Designing a nanobody against Treponema VapC

A largely helical protein surface that mixes hydrophobic side chains with charged ones poses a chemical problem: a binder must cover the former without stripping water from the latter and leaving them unpartnered. The target here is VapC from Treponema, the tRNA(fMet)-specific endonuclease of a type II toxin-antitoxin system. All structures and binding effects are predictions from computer models, not measurements.

Target sequence: MKYFLDTNVIIDALKDKTELLRSHFEKVNSTDIYIPSIVIAELEYGALHSSNYERNKSLYELFIKEFAVIPFDRQCCESYGRIRQKLSEKGLVIGSNDMLIAATSITYSAVLVTHNVREFSRIDGLVVEDWLK

Starting nanobody: QVQLVESGGGLVQAGGSLRLSCAASGFLFSINVNHWYRQAPGKEREWVAAIIPAISIAHYADSVKGRFTISRDNAKNTVYLQMNSLKPEDTAVYYCNVPTGFLDEEDYDYWGQGTQVTVSS

Computed backbone of the complex, before any changes:
């Protein structure tokens, strides 16, 4: 089973104090964990926007360098189109990066690990887990 | 109130082993990232190893890979550096570092005062 990490999971792992994240990571092989390239883009912006770029870049790089990166590639485009069209038909709004992350997760039949269950649950065919609950 | 205290340094012959400890006290939260750094006389401080306990992943500088092992005892809030097959080049003051916070959310970097490791030939 593939697990794709959303940005908020990585942020919480770097500053979160709960045992729940640790217990979930211990149960899953690191080779089954992937980081969508869009998530890395969000972390890079977060570091650039912060008051200490080098510090925060070093921290997130330390986290992500053991996990494989999954790009949003040509295969993800069909899932993205379906997600965006279906949300548009329902008049629902989710972030554009969240649609790209969800499309990547659906394309590779992965579980999306996120704390933002309410927003992602609006997307049909997306399997979501919150590792803080 | 917050303190990082390194211990376990000393004099050892080349090829020997030492186990360094970094005990954290006064923290009201779990430590999520631990680093070891070292500084030899006349040189810049260099990164040695890191552990992220939340994901049970450790990283090492190339110069120590295969010889050093970082580990953490969460119940004791203590990080260890097991140093095997020591070389004279490993002679340095070893520092524990705990960066807390991330992306300007209570960011602060704690440092210990260091423990001397001397490896004789």
């Amino acid at each position: 089973m593939k697990y794709f990490l959303d940005t908020n999971v990585i942020i919480d792992a770097l500053k979160d104090k709960t045992e729940l994240l640790r217990s979930h990571f211990e149960k899953v092989n690191s080779t089954d964990i992937y980081i969508p390239s869009i998530v890395i883009a969000e972390l890079e912006y977060g570091a650039l926007h912060s008051s200490n770029y080098e510090r925060n870049k070093s921290l997130y790089e330390l986290f992500i360098k053991e996990f494989a990166v999954i790009p949003f590639d040509r295969q993800c485009c069909e899932s993205y189109g379906r997600i965006r069209q279906k949300l548009s038909e329902k008049g629902l709004v989710i972030g554009s990066n969240d649609m790209l992350i969800a499309a990547t997760s659906i394309t590779y039949s992965a579980v999306l690990v996120t704390h933002n269950v309410r927003e992602f649950s609006r997307i049909d065919g997306l399997v979501v887990e919150d590792w803080l609950k | 109130q917050v303190q990082l205290v390194e211990s376990g340094g000393g004099l050892v012959q080349a090829g020997g082993s030492l186990r360094l400890s970094c005990a954290a006290s006064g923290f009201l939260f779990s430590i999520n990232v631990n680093h070891w750094y070292r500084q030899a006389p006349g040189k810049e401080r260099e990164w040695v190893a890191a552990i992220i306990p939340a994901i049970s992943i450790a990283h090492y500088a190339d110069s120590v890979k295969g010889r050093f092992t970082i580990s953490r005892d969460n119940a004791k809030n203590t990080v260890y550096l097991q140093m095997n097959s020591l070389k004279p080049e490993d002679t340095a003051v070893y520092y524990c570092n705990v960066p807390t916070g991330f992306l300007d959310e209570e960011d602060y970097d704690y440092w210990g005062q260091g423990t001397q490791v001397t490896v004789s030939s």

Numbering is sequential along each chain, with no antibody scheme applied. At the start, the nanobody's CDR1 meets target L14, K15 and L59, CDR2 lies against target F25 and the stretch from L62 to F67, and CDR3 reaches target residues including I11, R55 and N56. Replacements are always in the binder, and each design is built on and compared with the baseline, the best design so far.

1. Here F29→Y in CDR1, with I52→W, P53→R and H59→D in CDR2, lowers predicted binding. Binder W52 adds target L14 to its contacts with L62 and F63, while position 29 stays out of steady contact. Binder D59 forms a salt bridge with target K65, but gives up histidine's hydrogen bonds to L62 and E66 and sits near the negative E66. Binder R53 likewise approaches the positive target R22, so repulsion may contribute at both positions.

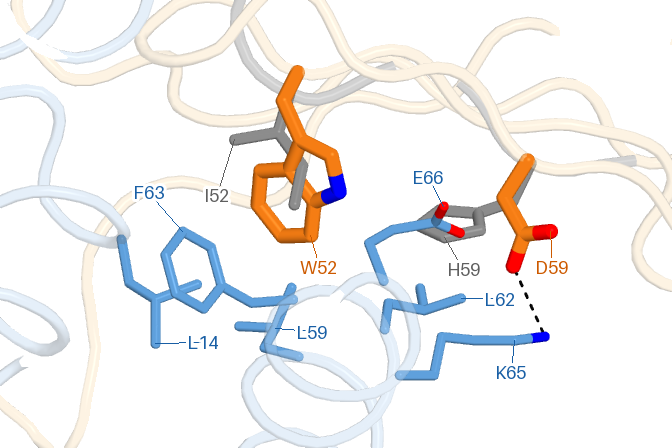
H59→D and I52→W near target L14, L62, F63, K65 and E66, with old side chains gray, new ones orange and target residues blue. The close-ups each come from a single predicted structure, whose polar contacts are dashed; only those that persist from model to model count as bonds in the text.

2. For L103→F and Y108→K, both in CDR3, the predicted verdict is an impaired binder. The phenylalanine keeps leucine's contacts with target I11, G46 and N56 and adds L43 and A47, but the backbone hydrogen bond to N56 disappears. Neighbouring binder D104 also loses its hold on target S50 and S51. Binder K108, like the tyrosine before it, only grazes target R55.

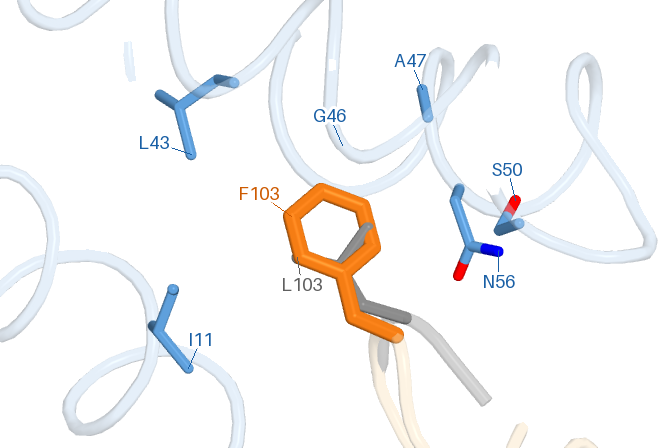
L103→F among target I11, L43, G46, A47 and N56.

3. Predicted affinity after I55→P in CDR2 and D107→N in CDR3 stands below that of the baseline. Proline touches the same target rings as isoleucine: F25, F63 and F67. Asparagine still meets target R55, but offers a neutral hydrogen bond in place of a salt bridge, and binder D104 loses its hydrogen bonds to target S51. These polar losses are a plausible cause, though proline's share is unknown.

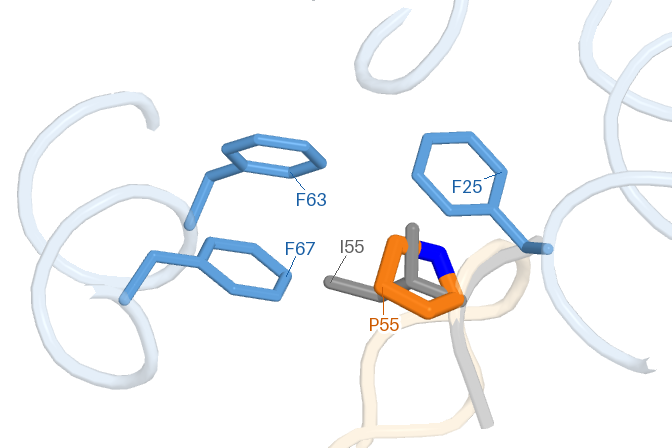
I55→P beside target F25, F63 and F67.

4. The design with L103→F and Y108→F, assessed against the target, shows a loss in predicted affinity. Binder F103 again adds target L43 and A47, this time keeping the backbone bond to N56, and F108 barely reaches target R55. The contacts do not explain the loss. Both designs with F103 fall short, suggesting that the ring fits less well than leucine, although each also replaces Y108.

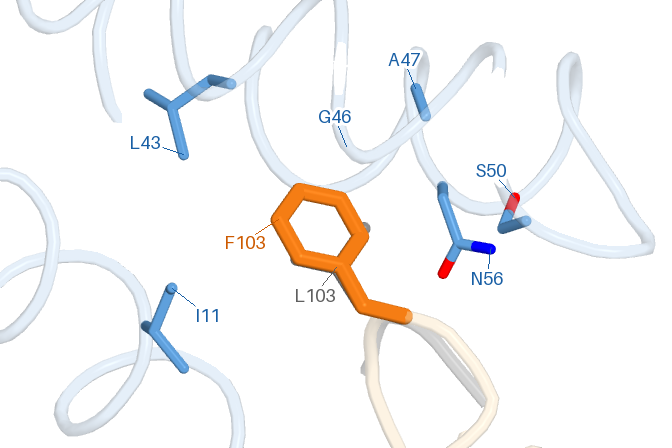
L103→F with target I11, L43, G46, A47, S50 and N56.

5. With N32→W in CDR1 and D104→S in CDR3, the modelled interaction with the target is weakened. Asparagine rests on target L14 and K15 and hydrogen-bonds to the K15 backbone; tryptophan instead lies against A13, T18 and F63. Serine loses aspartate's contacts with target S50 and S51, and binder E105 loses its salt bridge to target K15. New hydrophobic contact apparently fails to repay the lost polar links.

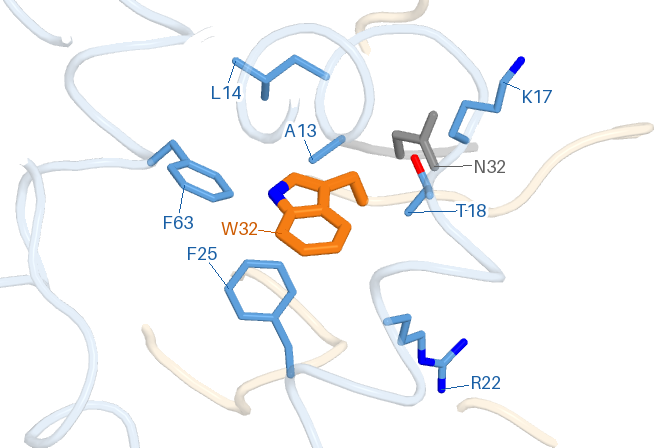
N32→W near target A13, L14, T18 and F63.

6. Here F102→W and D109→Y in CDR3 sharply lower predicted binding. No reliable bound arrangement emerges, so there are no new contacts to read. In the baseline, binder F102 nestles among target I11, L14, K15, L43, N56, L59 and Y60, while D109 pairs with target R55. Tryptophan may be too large for that pocket, and tyrosine removes a charge; either could be responsible.

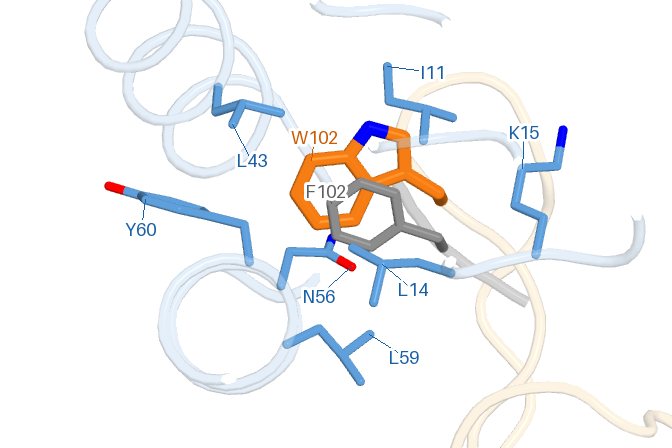
F102→W with target I11, L14, L43, L59 and Y60.

7. For I57→G in CDR2 and D107→E in CDR3, the predicted verdict is an improved binder. Glutamate, one carbon longer than aspartate, keeps the salt bridge to target R55 and adds a hydrogen bond to N56. Glycine largely withdraws from target E66, perhaps sparing that charge a greasy neighbour. Binder D104 trades target S50 and S51 for a salt bridge with K15. Both replacements enter the baseline, with the credit undivided.

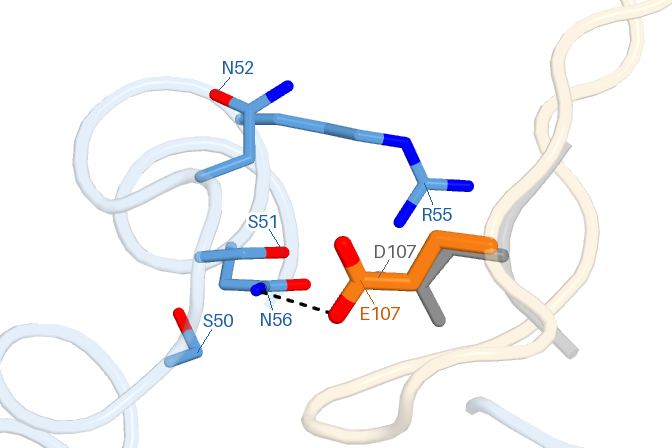
D107→E beside target S51, N52, R55 and N56.

8. Predicted affinity after S30→I in CDR1 and D109→Y in CDR3 stands far below that of the baseline. Serine skims target K15, D16 and T18, whereas isoleucine finds no steady partner. Tyrosine touches and hydrogen-bonds to target R55 but cannot reproduce aspartate's salt bridge. Binder N32, P99 and F102 also lose contact with target L14, L59 and L43, respectively. Y109 is common to this design and design 6, which makes it a suspect.

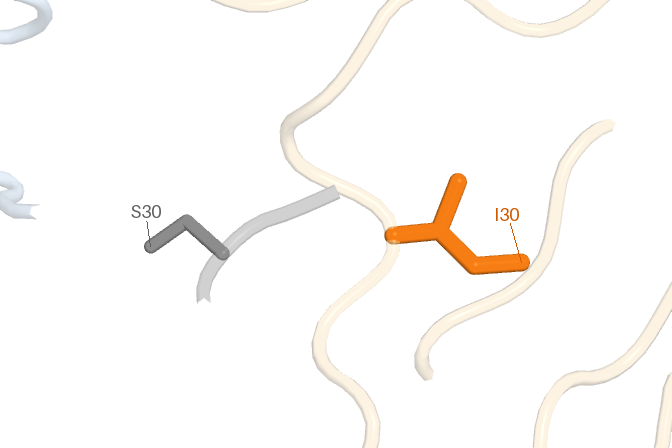
S30→I, with the old binder laid onto the new pose and no target residue close enough to draw.

9. The design with S30→T and H35→I in CDR1, G57→S in CDR2 and L103→I in CDR3 shows a loss in predicted affinity. Binder T30 gains target T18, and position 35 remains marginal. Binder S57 hydrogen-bonds to target E66, but H59 loses its own bond there. Isoleucine, branching closer to the backbone than leucine, misses target I11 and A47, and binder E107 loses its salt bridge to R55. The new contacts seem insufficient compensation.

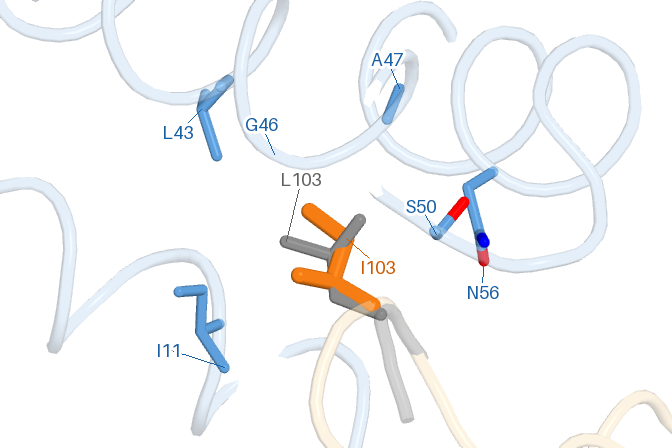
L103→I near target I11, G46, A47 and N56.

10. With A50→F and I55→P in CDR2 and F102→Y and Y108→D in CDR3, the modelled interaction is about as strong as before. The nanobody, however, docks differently. Binder F50 meets target E54 and S58 instead of L62, while P55 and D108 make no steady contact. Binder Y102 retains target I11, L14, N56 and L59 but loses K15, L43 and Y60. A tie in another pose says little about individual replacements, and none is carried forward.

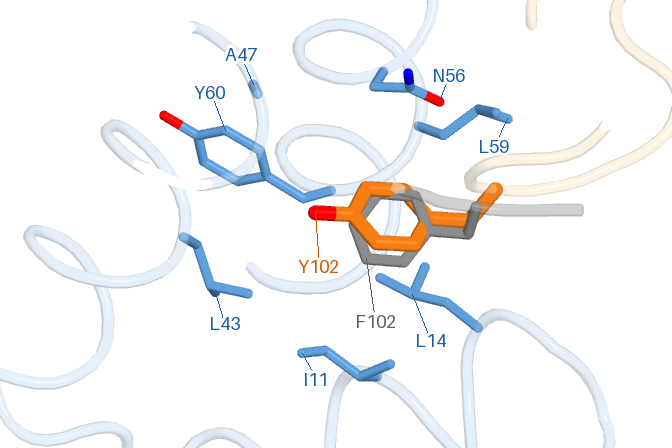
F102→Y with target I11, L14, L43, N56, L59 and Y60.

11. Here H59→M in CDR2 and L103→T in CDR3 sharply lower predicted binding. Methionine still touches target L62, but loses histidine's hydrogen bonds and its contacts with K65 and E66. Threonine keeps the backbone bond to target N56 yet no longer reaches I11 or A47, and binder E107 loses its salt bridge to R55. Each replacement probably mismatches its surroundings, one too nonpolar and the other too short.

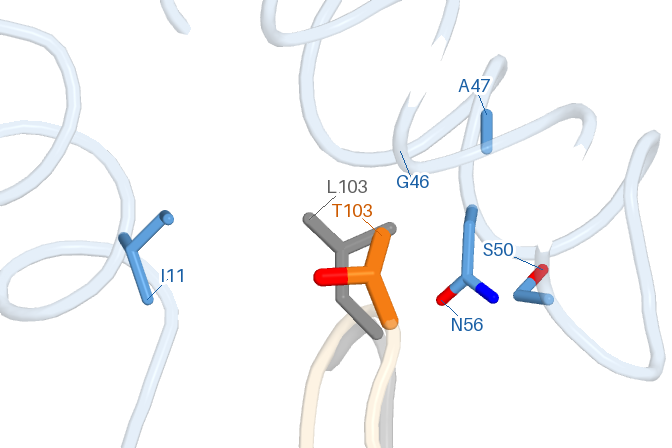
L103→T near target I11, G46, A47 and N56.

12. For I55→T in CDR2 and P99→L in CDR3, the predicted verdict is an improved binder. Threonine stays against target F25 and F63, loses F67 and adds a hydrogen bond to E66. With both a methyl and a hydroxyl, it plausibly suits this border between aromatic and acidic residues. At binder position 99, proline's contact with target L59 gives way to leucine's with R55. The pair joins the baseline, neither having been tested alone.

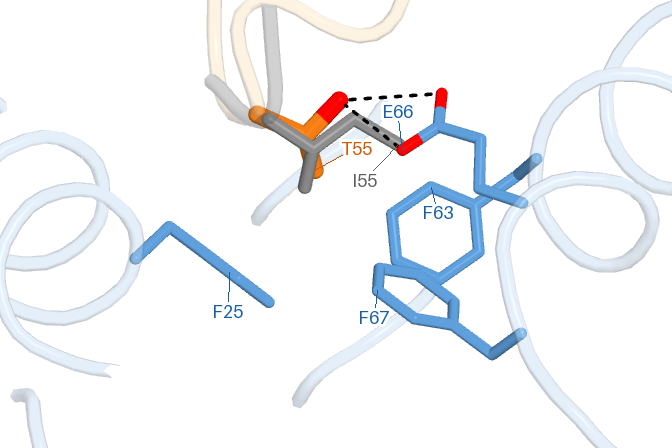
I55→T beside target F25, F63, E66 and F67.

13. Predicted affinity after P53→Q in CDR2 and L99→E, E107→H and D109→Q in CDR3 stands below that of the baseline. Binder E99 gains a salt bridge to target R55, but H107 gives up glutamate's, and exchanges a hydrogen bond to N52 for one to N56. Positions 53 and 109 have little contact before or after, while binder I52 loses target F63. Moving the negative charge does not appear to offset the other changes.

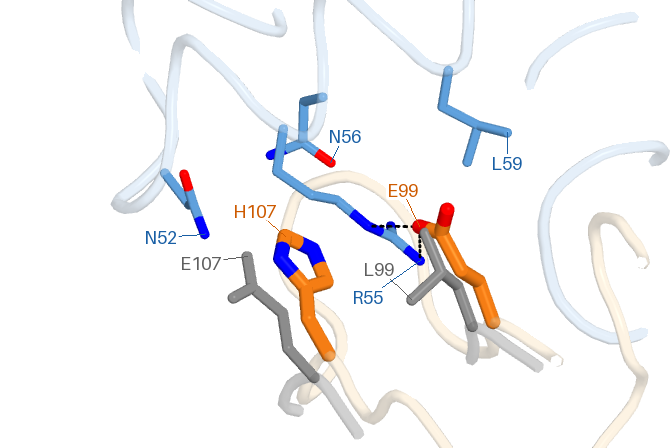
E107→H and L99→E around target N52, R55, N56 and L59.

14. The design with H59→W in CDR2 and G101→W, E107→Q and Y108→Q in CDR3 shows a large loss in predicted affinity. Its placement is too uncertain to assign contacts. It removes the histidine that bonds to target E66 and the charge that pairs with R55, and puts a bulky ring where glycine lies close to target R55, N56 and L59. Crowding and lost polar partners are both possible causes.

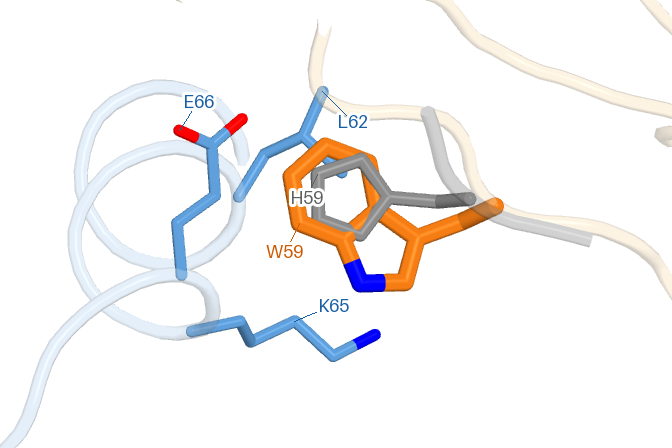
H59→W with target L62, K65 and E66.

15. With N32→F in CDR1 and F102→G in CDR3, the modelled interaction is greatly weakened. The nanobody shifts, and both new residues merely brush target K15. Position 32 loses its hydrogen bond to the target L14 backbone and its contact with L59. Glycine has no side chain to fill the space among target I11, L14, N56 and L59, so the design probably loses a hydrophobic anchor as well.

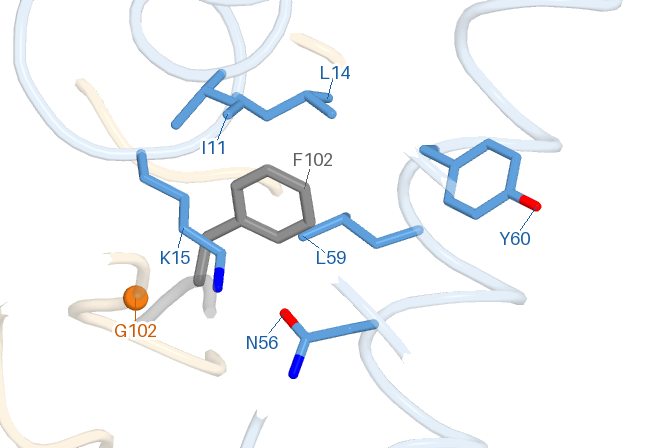
F102→G with target I11, L14, K15, N56, L59 and Y60.

16. Here S30→P and N32→T in CDR1, A54→V in CDR2 and D104→S in CDR3 raise predicted binding. Alanine touches only target A13, whereas valine also reaches T18, L21, R22 and F25, apparently filling spare room. Binder T32 keeps the bond to the target L14 backbone and adds packing against L14, and P30 settles on target D16. Binder S104 touches target K15 without aspartate's salt bridge; since it also appears in design 5, its effect remains unclear. All four are kept.

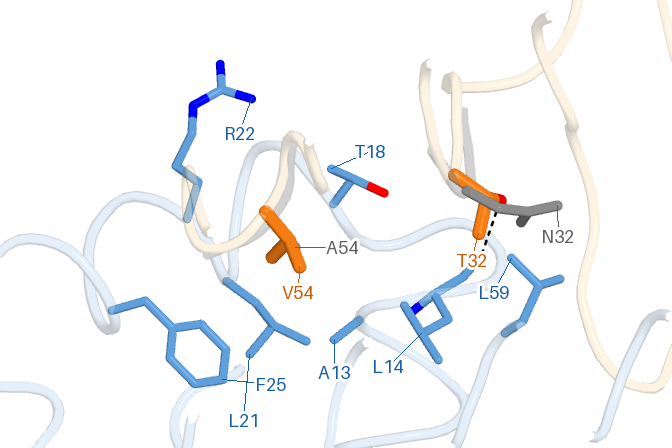
A54→V and N32→T among target A13, L14, T18, L21, R22, F25 and L59.

Design 16 is the best overall, with a confidently modelled interface and far stronger predicted binding than the start. It carries S30→P, N32→T, A54→V, I55→T, I57→G, P99→L, D104→S and D107→E.

Final nanobody: QVQLVESGGGLVQAGGSLRLSCAASGFLFPITVNHWYRQAPGKEREWVAAIIPVTSGAHYADSVKGRFTISRDNAKNTVYLQMNSLKPEDTAVYYCNVLTGFLSEEEYDYWGQGTQVTVSS

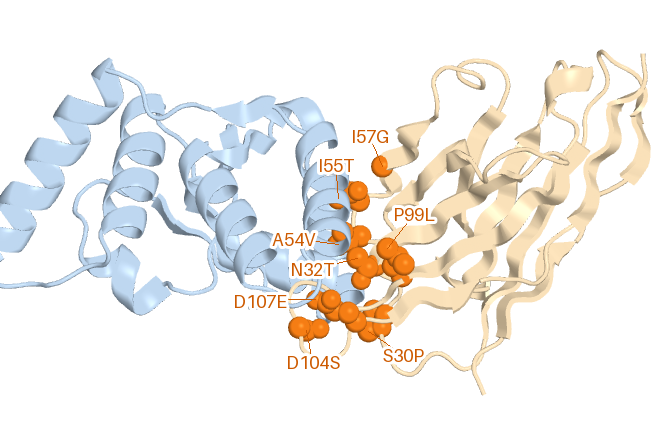
The final complex, with the target pale blue, the binder pale orange and side chains that differ from the start as orange spheres.

What does this target want? Because replacements come in groups, each preference is an inference. The predictions favor a hydrophobic core in CDR3, with binder F102 among target I11, L14, L43, L59 and Y60, and binder L103 against target I11 and G46. Beside it, they favor leucine at 99 and glutamate at 107 against target R55, which the backbone of binder residues 100, 101 and 108 also hydrogen-bonds.

In the other loops, they favor modest side chains: threonine at 32 by target L14, valine at 54 by A13, L21 and F25, and glycine at 57. Binder T55 and H59 combine packing with hydrogen bonds to target E66.

The predictions argue against large rings at binder positions 32 and 109, tryptophan or glycine at 102, replacing H59 or L103, removing the acid at 107, and placing like charges together. They favor side chains that fit the available space and preserve their neighbours' polar bonds over those that simply touch more of the target.